# Fitting an antibody to an SCP2 domain

This site poses the problem of covering greasy side chains while accommodating the polar groups among them. On an SCP2 domain-containing protein from Alicyclobacillaceae, methionines and aromatic rings lie beside glutamines and lysines. Burying hydrocarbon is generally favorable, but burying a polar group without a partner has a cost.

Target sequence: METIDARTIFAGMKTQFDPSAAKGVNAKIVYELSGHDASSWTLSVQDGALDVCEGRDDGRVQAIVRMSSDDFVKVAMGKANPMTLFMTGKLKIEGDPFLAQKFQSFFKKPDNI

Starting antibody Fv: VH: QVQLVQSGAEVKKPGSSVKVSCKASGGTISNYVISWVRQAPGQGLEWMGWILVSDGVTNYAQKFQGRVIITADESSNTAYMELNSLKSEDTAVYYCAKQKDDDNPGFDVPTLNGLDIWGQGTMVTVSS VL: DIVLTQTPLSLPVSLGDQASISCRSSQSLLYSYGDSYLHWYLQKPGQSPKLLIYKVSNRASGVPDRFSGSGSGTDFTLKISRVEAEDLGVYFCSQVYFVLSSTFGAGTKLELK

Predicted starting complex, target first:
Amino acid sequence: METIDARTIFAGMKTQFDPSAAKGVNAKIVYELSGHDASSWTLSVQDGALDVCEGRDDGRVQAIVRMSSDDFVKVAMGKANPMTLFMTGKLKIEGDPFLAQKFQSFFKKPDNI
Amino acid sequence: QVQLVQSGAEVKKPGSSVKVSCKASGGTISNYVISWVRQAPGQGLEWMGWILVSDGVTNYAQKFQGRVIITADESSNTAYMELNSLKSEDTAVYYCAKQKDDDNPGFDVPTLNGLDIWGQGTMVTVSS
Amino acid sequence: DIVLTQTPLSLPVSLGDQASISCRSSQSLLYSYGDSYLHWYLQKPGQSPKLLIYKVSNRASGVPDRFSGSGSGTDFTLKISRVEAEDLGVYFCSQVYFVLSSTFGAGTKLELK
């Protein structure tokens, strides 16, 4: 049985990042993942450079995405729709939801099965 | 070529309900977010709500919450909008429309865009 | 709710004229890093609306390059560099607020003098 967790997903994000899509962007987004395998992650983009750190940055962040770790993994594996999670209260966005949308455009679609 | 074909015009009495259909051809409705928009005679456009067809998840404009029900039937490739407790001010052309997919769709945050394919419209007249 | 105010409500032109239509938002649509979900539609007489411009400045498929969109924050403009007969009709701006709501301007009727 192959199990993917949130840490594995975040560890791979640097290889999915497209610096040209993030030109001129200076932003921080925090992922607060709850449940059994709870964790916090700070993603920082500074003019096309991505940094991914475990832990919450208490400094100035523009958006916080809150969801369970299990739901985060399901979305990453294509097994849950983020629209459904948002509309049912299982995915919450504090701060700028449009930045959260934009931030996703910086990453190439994964070729995983 | 995706097309959306709507049911025909209806005349209704106040207090009744109307259910308008929107059938997709040239595409599979399960892949779409379908919005409903109305236009009163000589007036502008008013958004009513949307459905994510694959999951049956809906969102309604606050003005219509409690009166509108948006549904879909994947087997017939058709979306529906039902408006209850009709009043004369509900007289309008009702459109279904498909949300354009985002050019860079996200993985873990939802997106919506503009309405790129529209049905032909359904006139609903509410009169005493 | 975000109110979109269009001016003028009626724009008489001669064929070949430049035309400019304004859409003003009651609150800023300048979200982080410039994406504004502000769209333009054309409704020709007796027809349903057609998407013309999406996200301020992107032409929808099949839309001629004489149409251009611009703007930021609260002020947005649709320009037609050279009006043709098939351009006549009512132009609507609209905005989409994340996945939660959408509003439309009242429309601008482009018509012959």

HC and LC denote the antibody's heavy and light chains, and numbering is sequential along each chain. All structures and binding effects here are computed estimates, not measurements. Each trial is compared with the baseline, the best design up to that point.

## Trial 1: HC D108F

What happens when phenylalanine replaces this CDR-H3 aspartate?

Prediction: The substitution is expected to help, and it enters the baseline. Aspartate hydrogen-bonds to target Y31 and rests against it. Phenylalanine gives up that bond but packs against target Y31, F72, V75 and A76, while its backbone bonds to target Q104. This largely nonpolar pocket probably suits a ring better than a charge.

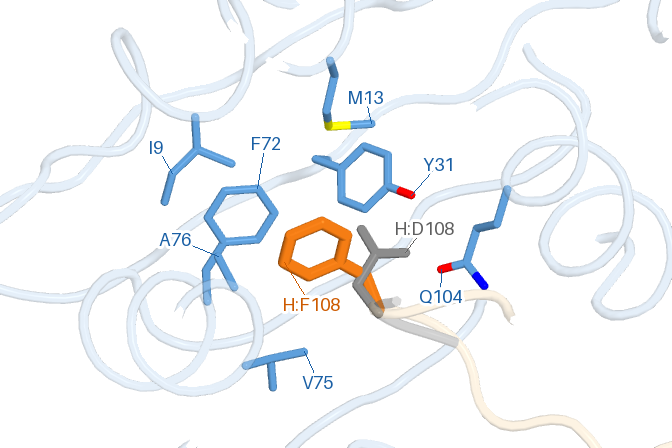
HC D108F near target I9, M13, Y31, F72, V75, A76 and Q104, with the old side chain gray, the new one orange and target residues blue. Only one of the repeated predictions is pictured each time, with dashes for its possible hydrogen bonds; a bond that most other predictions lack is treated as absent in the text.

## Trial 2: LC Y97H

How does histidine fare in place of this CDR-L3 tyrosine?

Prediction: Computed binding goes down sharply, and the baseline stands. Tyrosine lies against target F98, whereas the variant has no reliable pose. One contact hardly explains so large a loss, so the tyrosine may also support the surrounding loops.

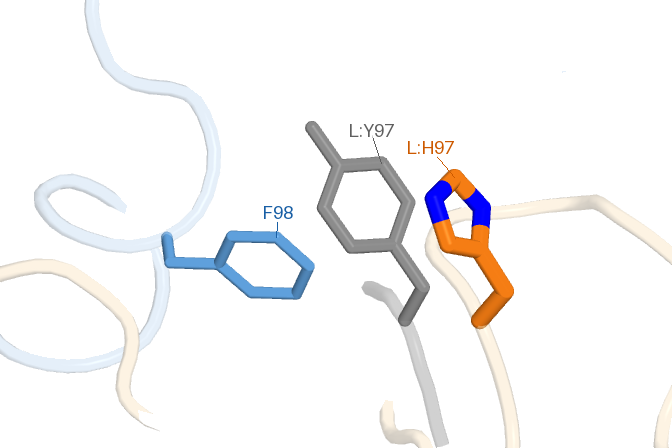
LC Y97H beside target F98.

## Trial 3: HC G106F

What does a ring do at this CDR-H3 glycine?

Prediction: It is predicted to be advantageous and is carried forward. Glycine only grazes target Q104. Phenylalanine reaches target M13, A76, K108, K109, P110 and I113, plausibly covering nonpolar surface that glycine leaves open, including the hydrocarbon stems of the lysines.

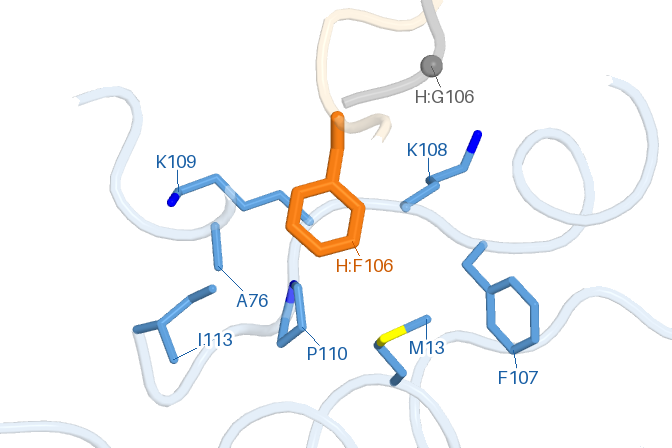
HC G106F near target M13, A76, F107, K108, K109, P110 and I113, with the old binder superimposed on the new pose.

## Trial 4: HC F107Q

What follows when the next residue in CDR-H3 becomes glutamine?

Prediction: The variant is superior by the score and becomes the baseline. Phenylalanine packs against target P82 and Q104, which glutamine merely brushes. Nearby, HC P105 gains contact with target F107 and K108, while HC F106 loses target A76 and K108. The loop may settle better without adjacent rings, but the contacts give no clear explanation.

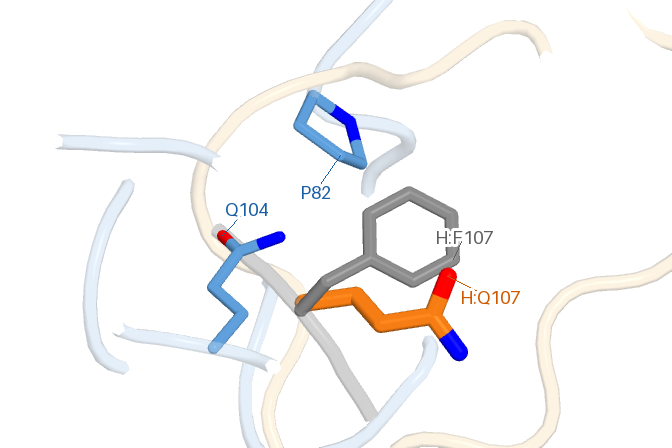
HC F107Q beside target P82 and Q104.

## Trial 5: LC Y31L

How does leucine compare with tyrosine at this CDR-L1 position?

Prediction: The substitution is predicted to be neutral and is not adopted. Both side chains rest on target F98, suggesting that an aliphatic group covers that ring about as well as an aromatic one.

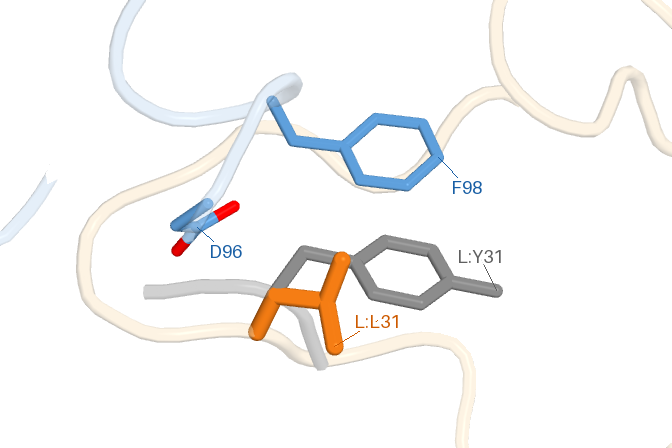
LC Y31L near target D96 and F98.

## Trial 6: HC T58Y+P110I

What comes of a tyrosine in CDR-H2 together with an isoleucine in CDR-H3?

Prediction: The pair is predicted to be severely damaging and is dropped. HC position 58 only skims target M87 either way. Proline packs against target P82, M83 and F86, and its backbone bonds to target Q101. Isoleucine retains only target M83, and the pose shifts. Losing the proline's compact, rigid shape is a likely cause, though neither substitution is tested alone.

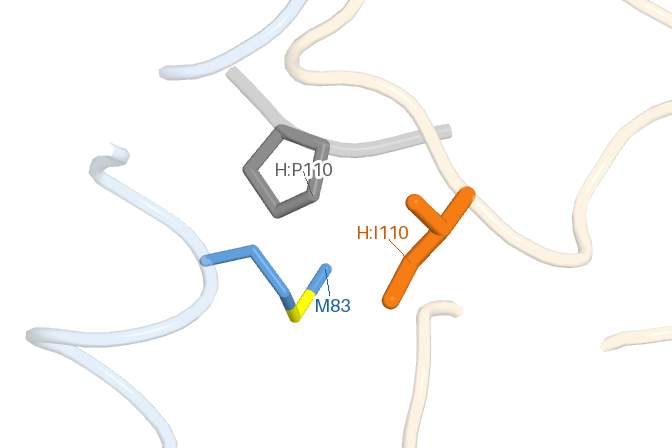
HC P110I beside target M83, with the old binder superimposed on the new pose.

## Trial 7: HC D55R + LC Y33Q

How does the design respond to a charge reversal in CDR-H2 and a glutamine in CDR-L1?

Prediction: The variant is far inferior by the score, so the baseline stays. HC D55 hydrogen-bonds to target T84. LC Y33 lies along target V25, N26 and A27 and bonds to the backbone of that asparagine. The variant yields no dependable pose, and the loss could stem from either substitution or both.

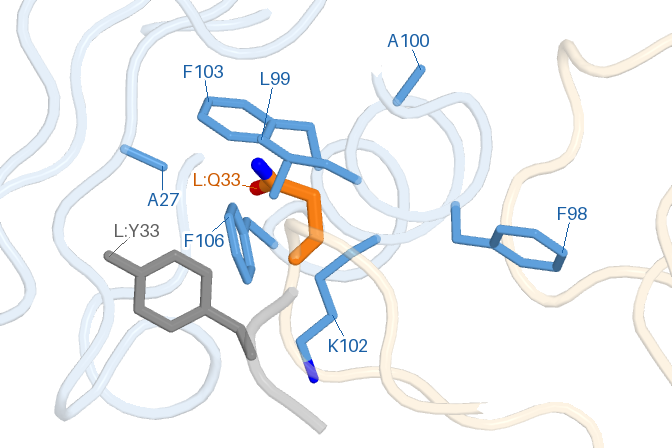
LC Y33Q near target A27, F98, L99, A100, K102, F103 and F106, with the variant superimposed on the earlier design's pose.

## Trial 8: HC F108Y

What is the effect of adding a hydroxyl to this CDR-H3 ring?

Prediction: It is expected to hurt, and phenylalanine stays. In the baseline, the ring touches target I9, M13, Y31, F72, V75 and A76. Tyrosine keeps the backbone bond to target Q104 but loses target I9 and Y31. Its hydroxyl finds no hydrogen-bond partner on the target and probably fits poorly in this greasy pocket.

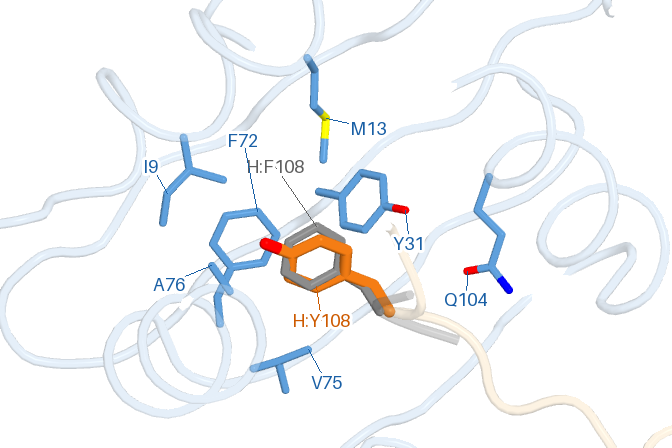
HC F108Y among target I9, M13, Y31, F72, V75, A76 and Q104.

## Trial 9: LC S32G

What happens when this CDR-L1 serine loses its side chain?

Prediction: The substitution is predicted to be tolerated, with no gain, and is not kept. Serine hydrogen-bonds to target D96, which glycine scarcely contacts. The bond seems to add little, perhaps because water can satisfy the aspartate equally well.

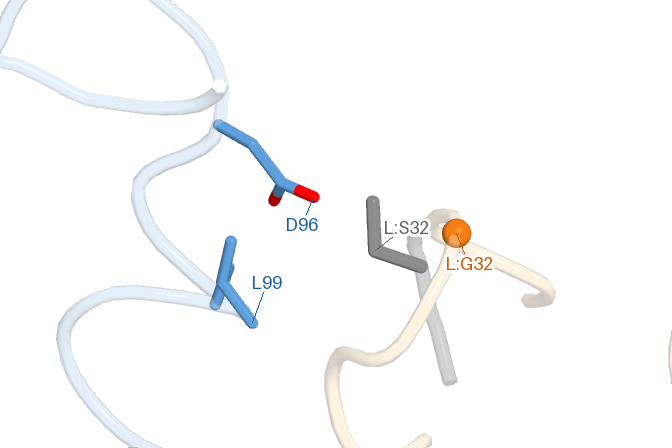
LC S32G near target D96 and L99.

## Trial 10: HC N104G+F108T

How do two smaller residues perform in CDR-H3?

Prediction: Computed binding goes down, and the baseline is unchanged. Glycine loses the asparagine's contact with target Q104. Threonine hydrogen-bonds to target Y31 and still touches target F72 and V75, but gives up the ring's contacts with target I9, M13 and A76. An underfilled pocket would fit the earlier results at HC 108, although the glycine may contribute.

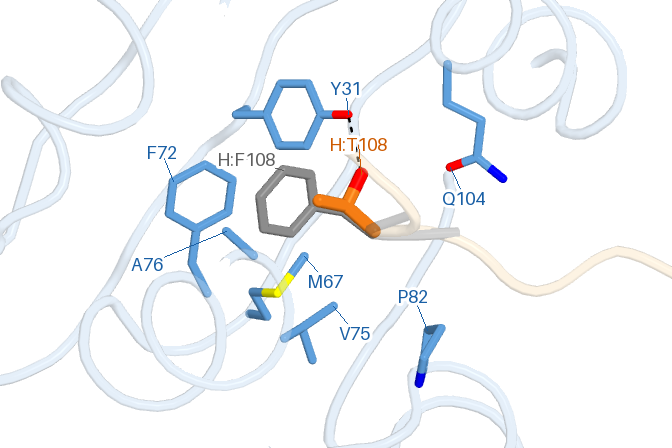
HC F108T among target Y31, M67, F72, V75, A76, P82 and Q104.

## Trial 11: HC W50V + LC Y97I

What results when branched aliphatic residues replace aromatics in CDR-H2 and CDR-L3?

Prediction: The pair is predicted to be strongly deleterious and is discarded. HC W50 covers target M83 and M87, and LC Y97 meets target F98. Neither replacement holds a stable contact, the pose moves, and HC D55 loses its bond to target T84. The large rings may help seat the antibody, but their separate roles are unresolved here.

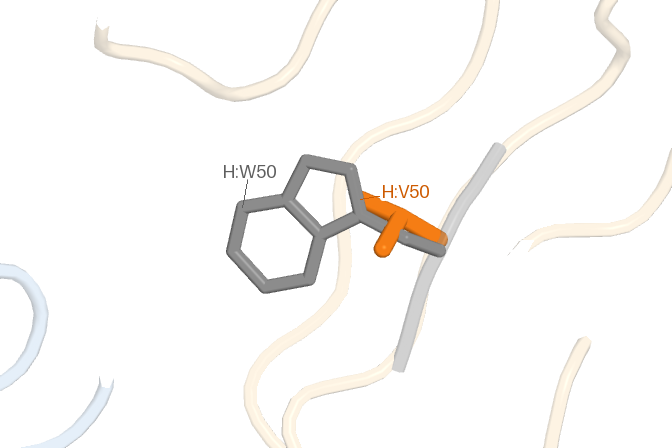
HC W50V, with the old binder superimposed on the new pose and no target residue near enough to draw.

## Trial 12: HC D101E+N104Y

What do a longer acid and a tyrosine do together in CDR-H3?

Prediction: They are predicted to be beneficial, and both join the baseline. Neither acid at HC 101 makes a lasting target contact. Tyrosine keeps the asparagine's contact with target Q104 and adds target S105, while HC D103 gains a salt bridge to target K109. Broader packing and charge pairing could explain the gain, but it cannot be assigned to one substitution.

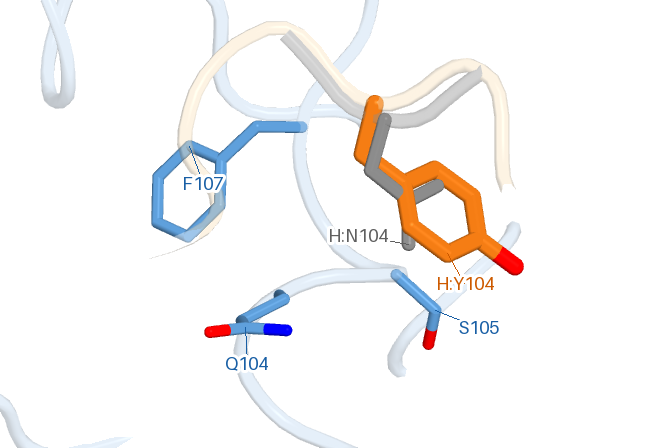
HC N104Y near target Q104, S105 and F107.

## Trial 13: HC F106T

How does threonine compare with phenylalanine at this CDR-H3 position?

Prediction: It is inferior by the score and is set aside. The ring now sits against target M13, Q16 and F107, whereas threonine makes no persistent contact. The salt bridge from HC D103 disappears, as does the packing of HC P105 on target F107 and K108. The ring therefore seems to steady this stretch of loop.

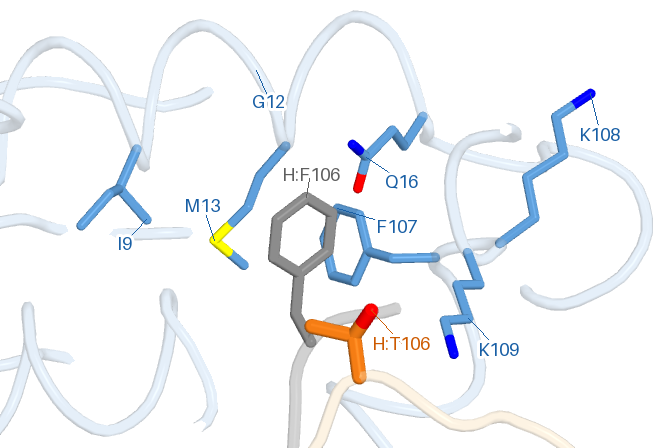
HC F106T near target I9, G12, M13, Q16, F107, K108 and K109.

## Trial 14: HC T111H

What does histidine do in place of this CDR-H3 threonine?

Prediction: The substitution is expected to hurt, so threonine remains. Threonine lightly touches target M83, Q101 and Q104. Histidine packs against target Q101 and hydrogen-bonds to target Q104. These added contacts do not explain the decline, though crowding or the cost of burying a polar ring might.

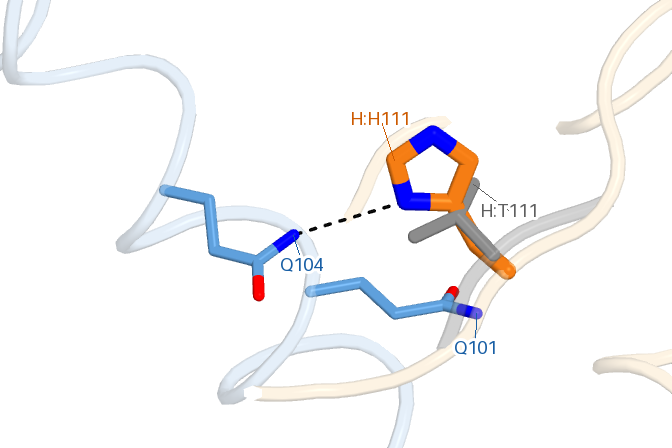
HC T111H beside target Q101 and Q104.

## Trial 15: LC F98T

What follows when this CDR-L3 phenylalanine becomes threonine?

Prediction: Computed binding goes down, and the baseline holds. The ring nestles among target F86, I93, P97, F98 and Q101, while threonine makes only glancing contact with target F98. A small polar residue probably leaves this hydrophobic patch uncovered.

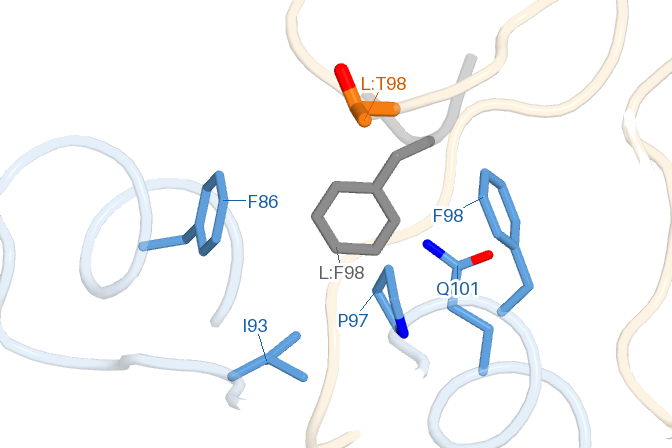
LC F98T among target F86, I93, P97, F98 and Q101.

## Trial 16: LC Y37N

How does asparagine fare at this CDR-L1 tyrosine?

Prediction: It is predicted to be neutral and is not carried forward. Tyrosine touches target F98 and Q101, and asparagine maintains neither contact. They appear dispensable, perhaps because other LC rings still surround target F98.

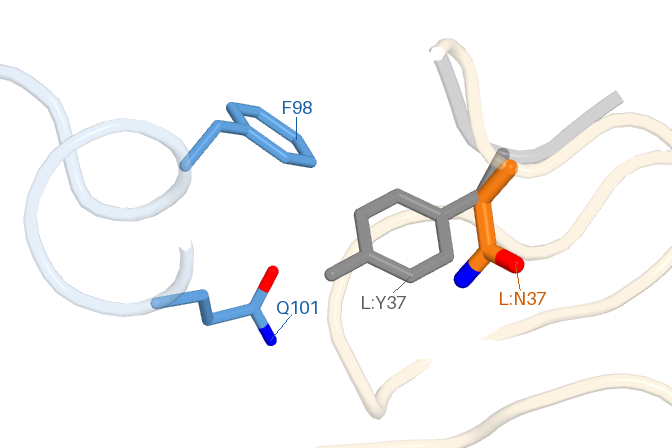
LC Y37N near target F98 and Q101.

## Trial 17: LC Y31F

What is the effect of removing this CDR-L1 hydroxyl?

Prediction: Computed binding stays about level, and tyrosine is retained. Both rings lie against target F98. Together with the leucine result, this suggests that the position needs neither a hydroxyl nor an aromatic ring.

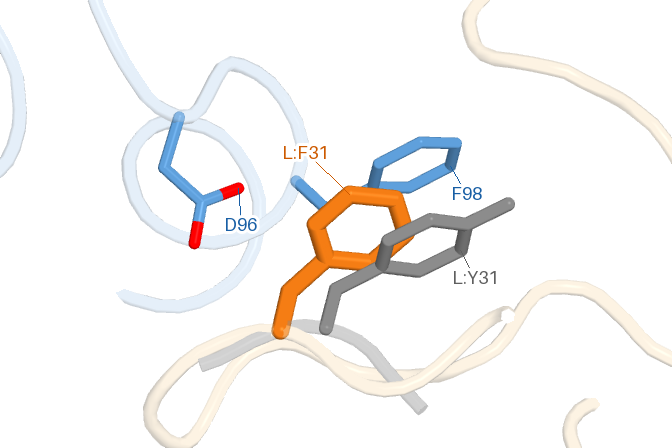
LC Y31F near target D96 and F98.

## The resulting design

The best design comes from trial 12 and carries HC D101E+N104Y+G106F+F107Q+D108F, all in CDR-H3. It is far superior to the start by the score, and its interface is predicted with confidence.

Final sequence: VH: QVQLVQSGAEVKKPGSSVKVSCKASGGTISNYVISWVRQAPGQGLEWMGWILVSDGVTNYAQKFQGRVIITADESSNTAYMELNSLKSEDTAVYYCAKQKEDDYPFQFVPTLNGLDIWGQGTMVTVSS VL: DIVLTQTPLSLPVSLGDQASISCRSSQSLLYSYGDSYLHWYLQKPGQSPKLLIYKVSNRASGVPDRFSGSGSGTDFTLKISRVEAEDLGVYFCSQVYFVLSSTFGAGTKLELK

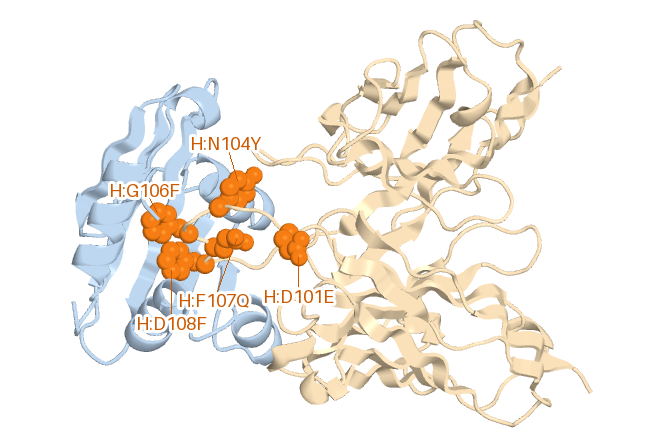
The whole final complex, with the target pale blue, the binder pale orange and side chains that differ from the start as orange spheres.

## What does this target want from a binder?

The predictions favor phenylalanine at three hydrophobic sites. HC 108 fills the pocket lined by target I9, M13, Y31, F72, V75 and A76. HC 106 covers target M13 and F107, and LC 98 meets target F86, I93, P97 and F98. They also favor keeping tyrosine at LC 97 and using glutamine over phenylalanine at HC 107.

Evidence from paired substitutions is less certain. It supports HC E101 with Y104, and argues for preserving HC W50 and P110 against target M83, along with the hydrogen bonds of HC D55 and LC Y33. LC positions 31, 32 and 37 tolerate the replacements tried.

The modelled results argue against small polar residues at the three phenylalanine sites, tyrosine at HC 108, and histidine at HC 111 or LC 97. On this target, they favor well-fitted nonpolar packing more consistently than an extra hydrogen bond.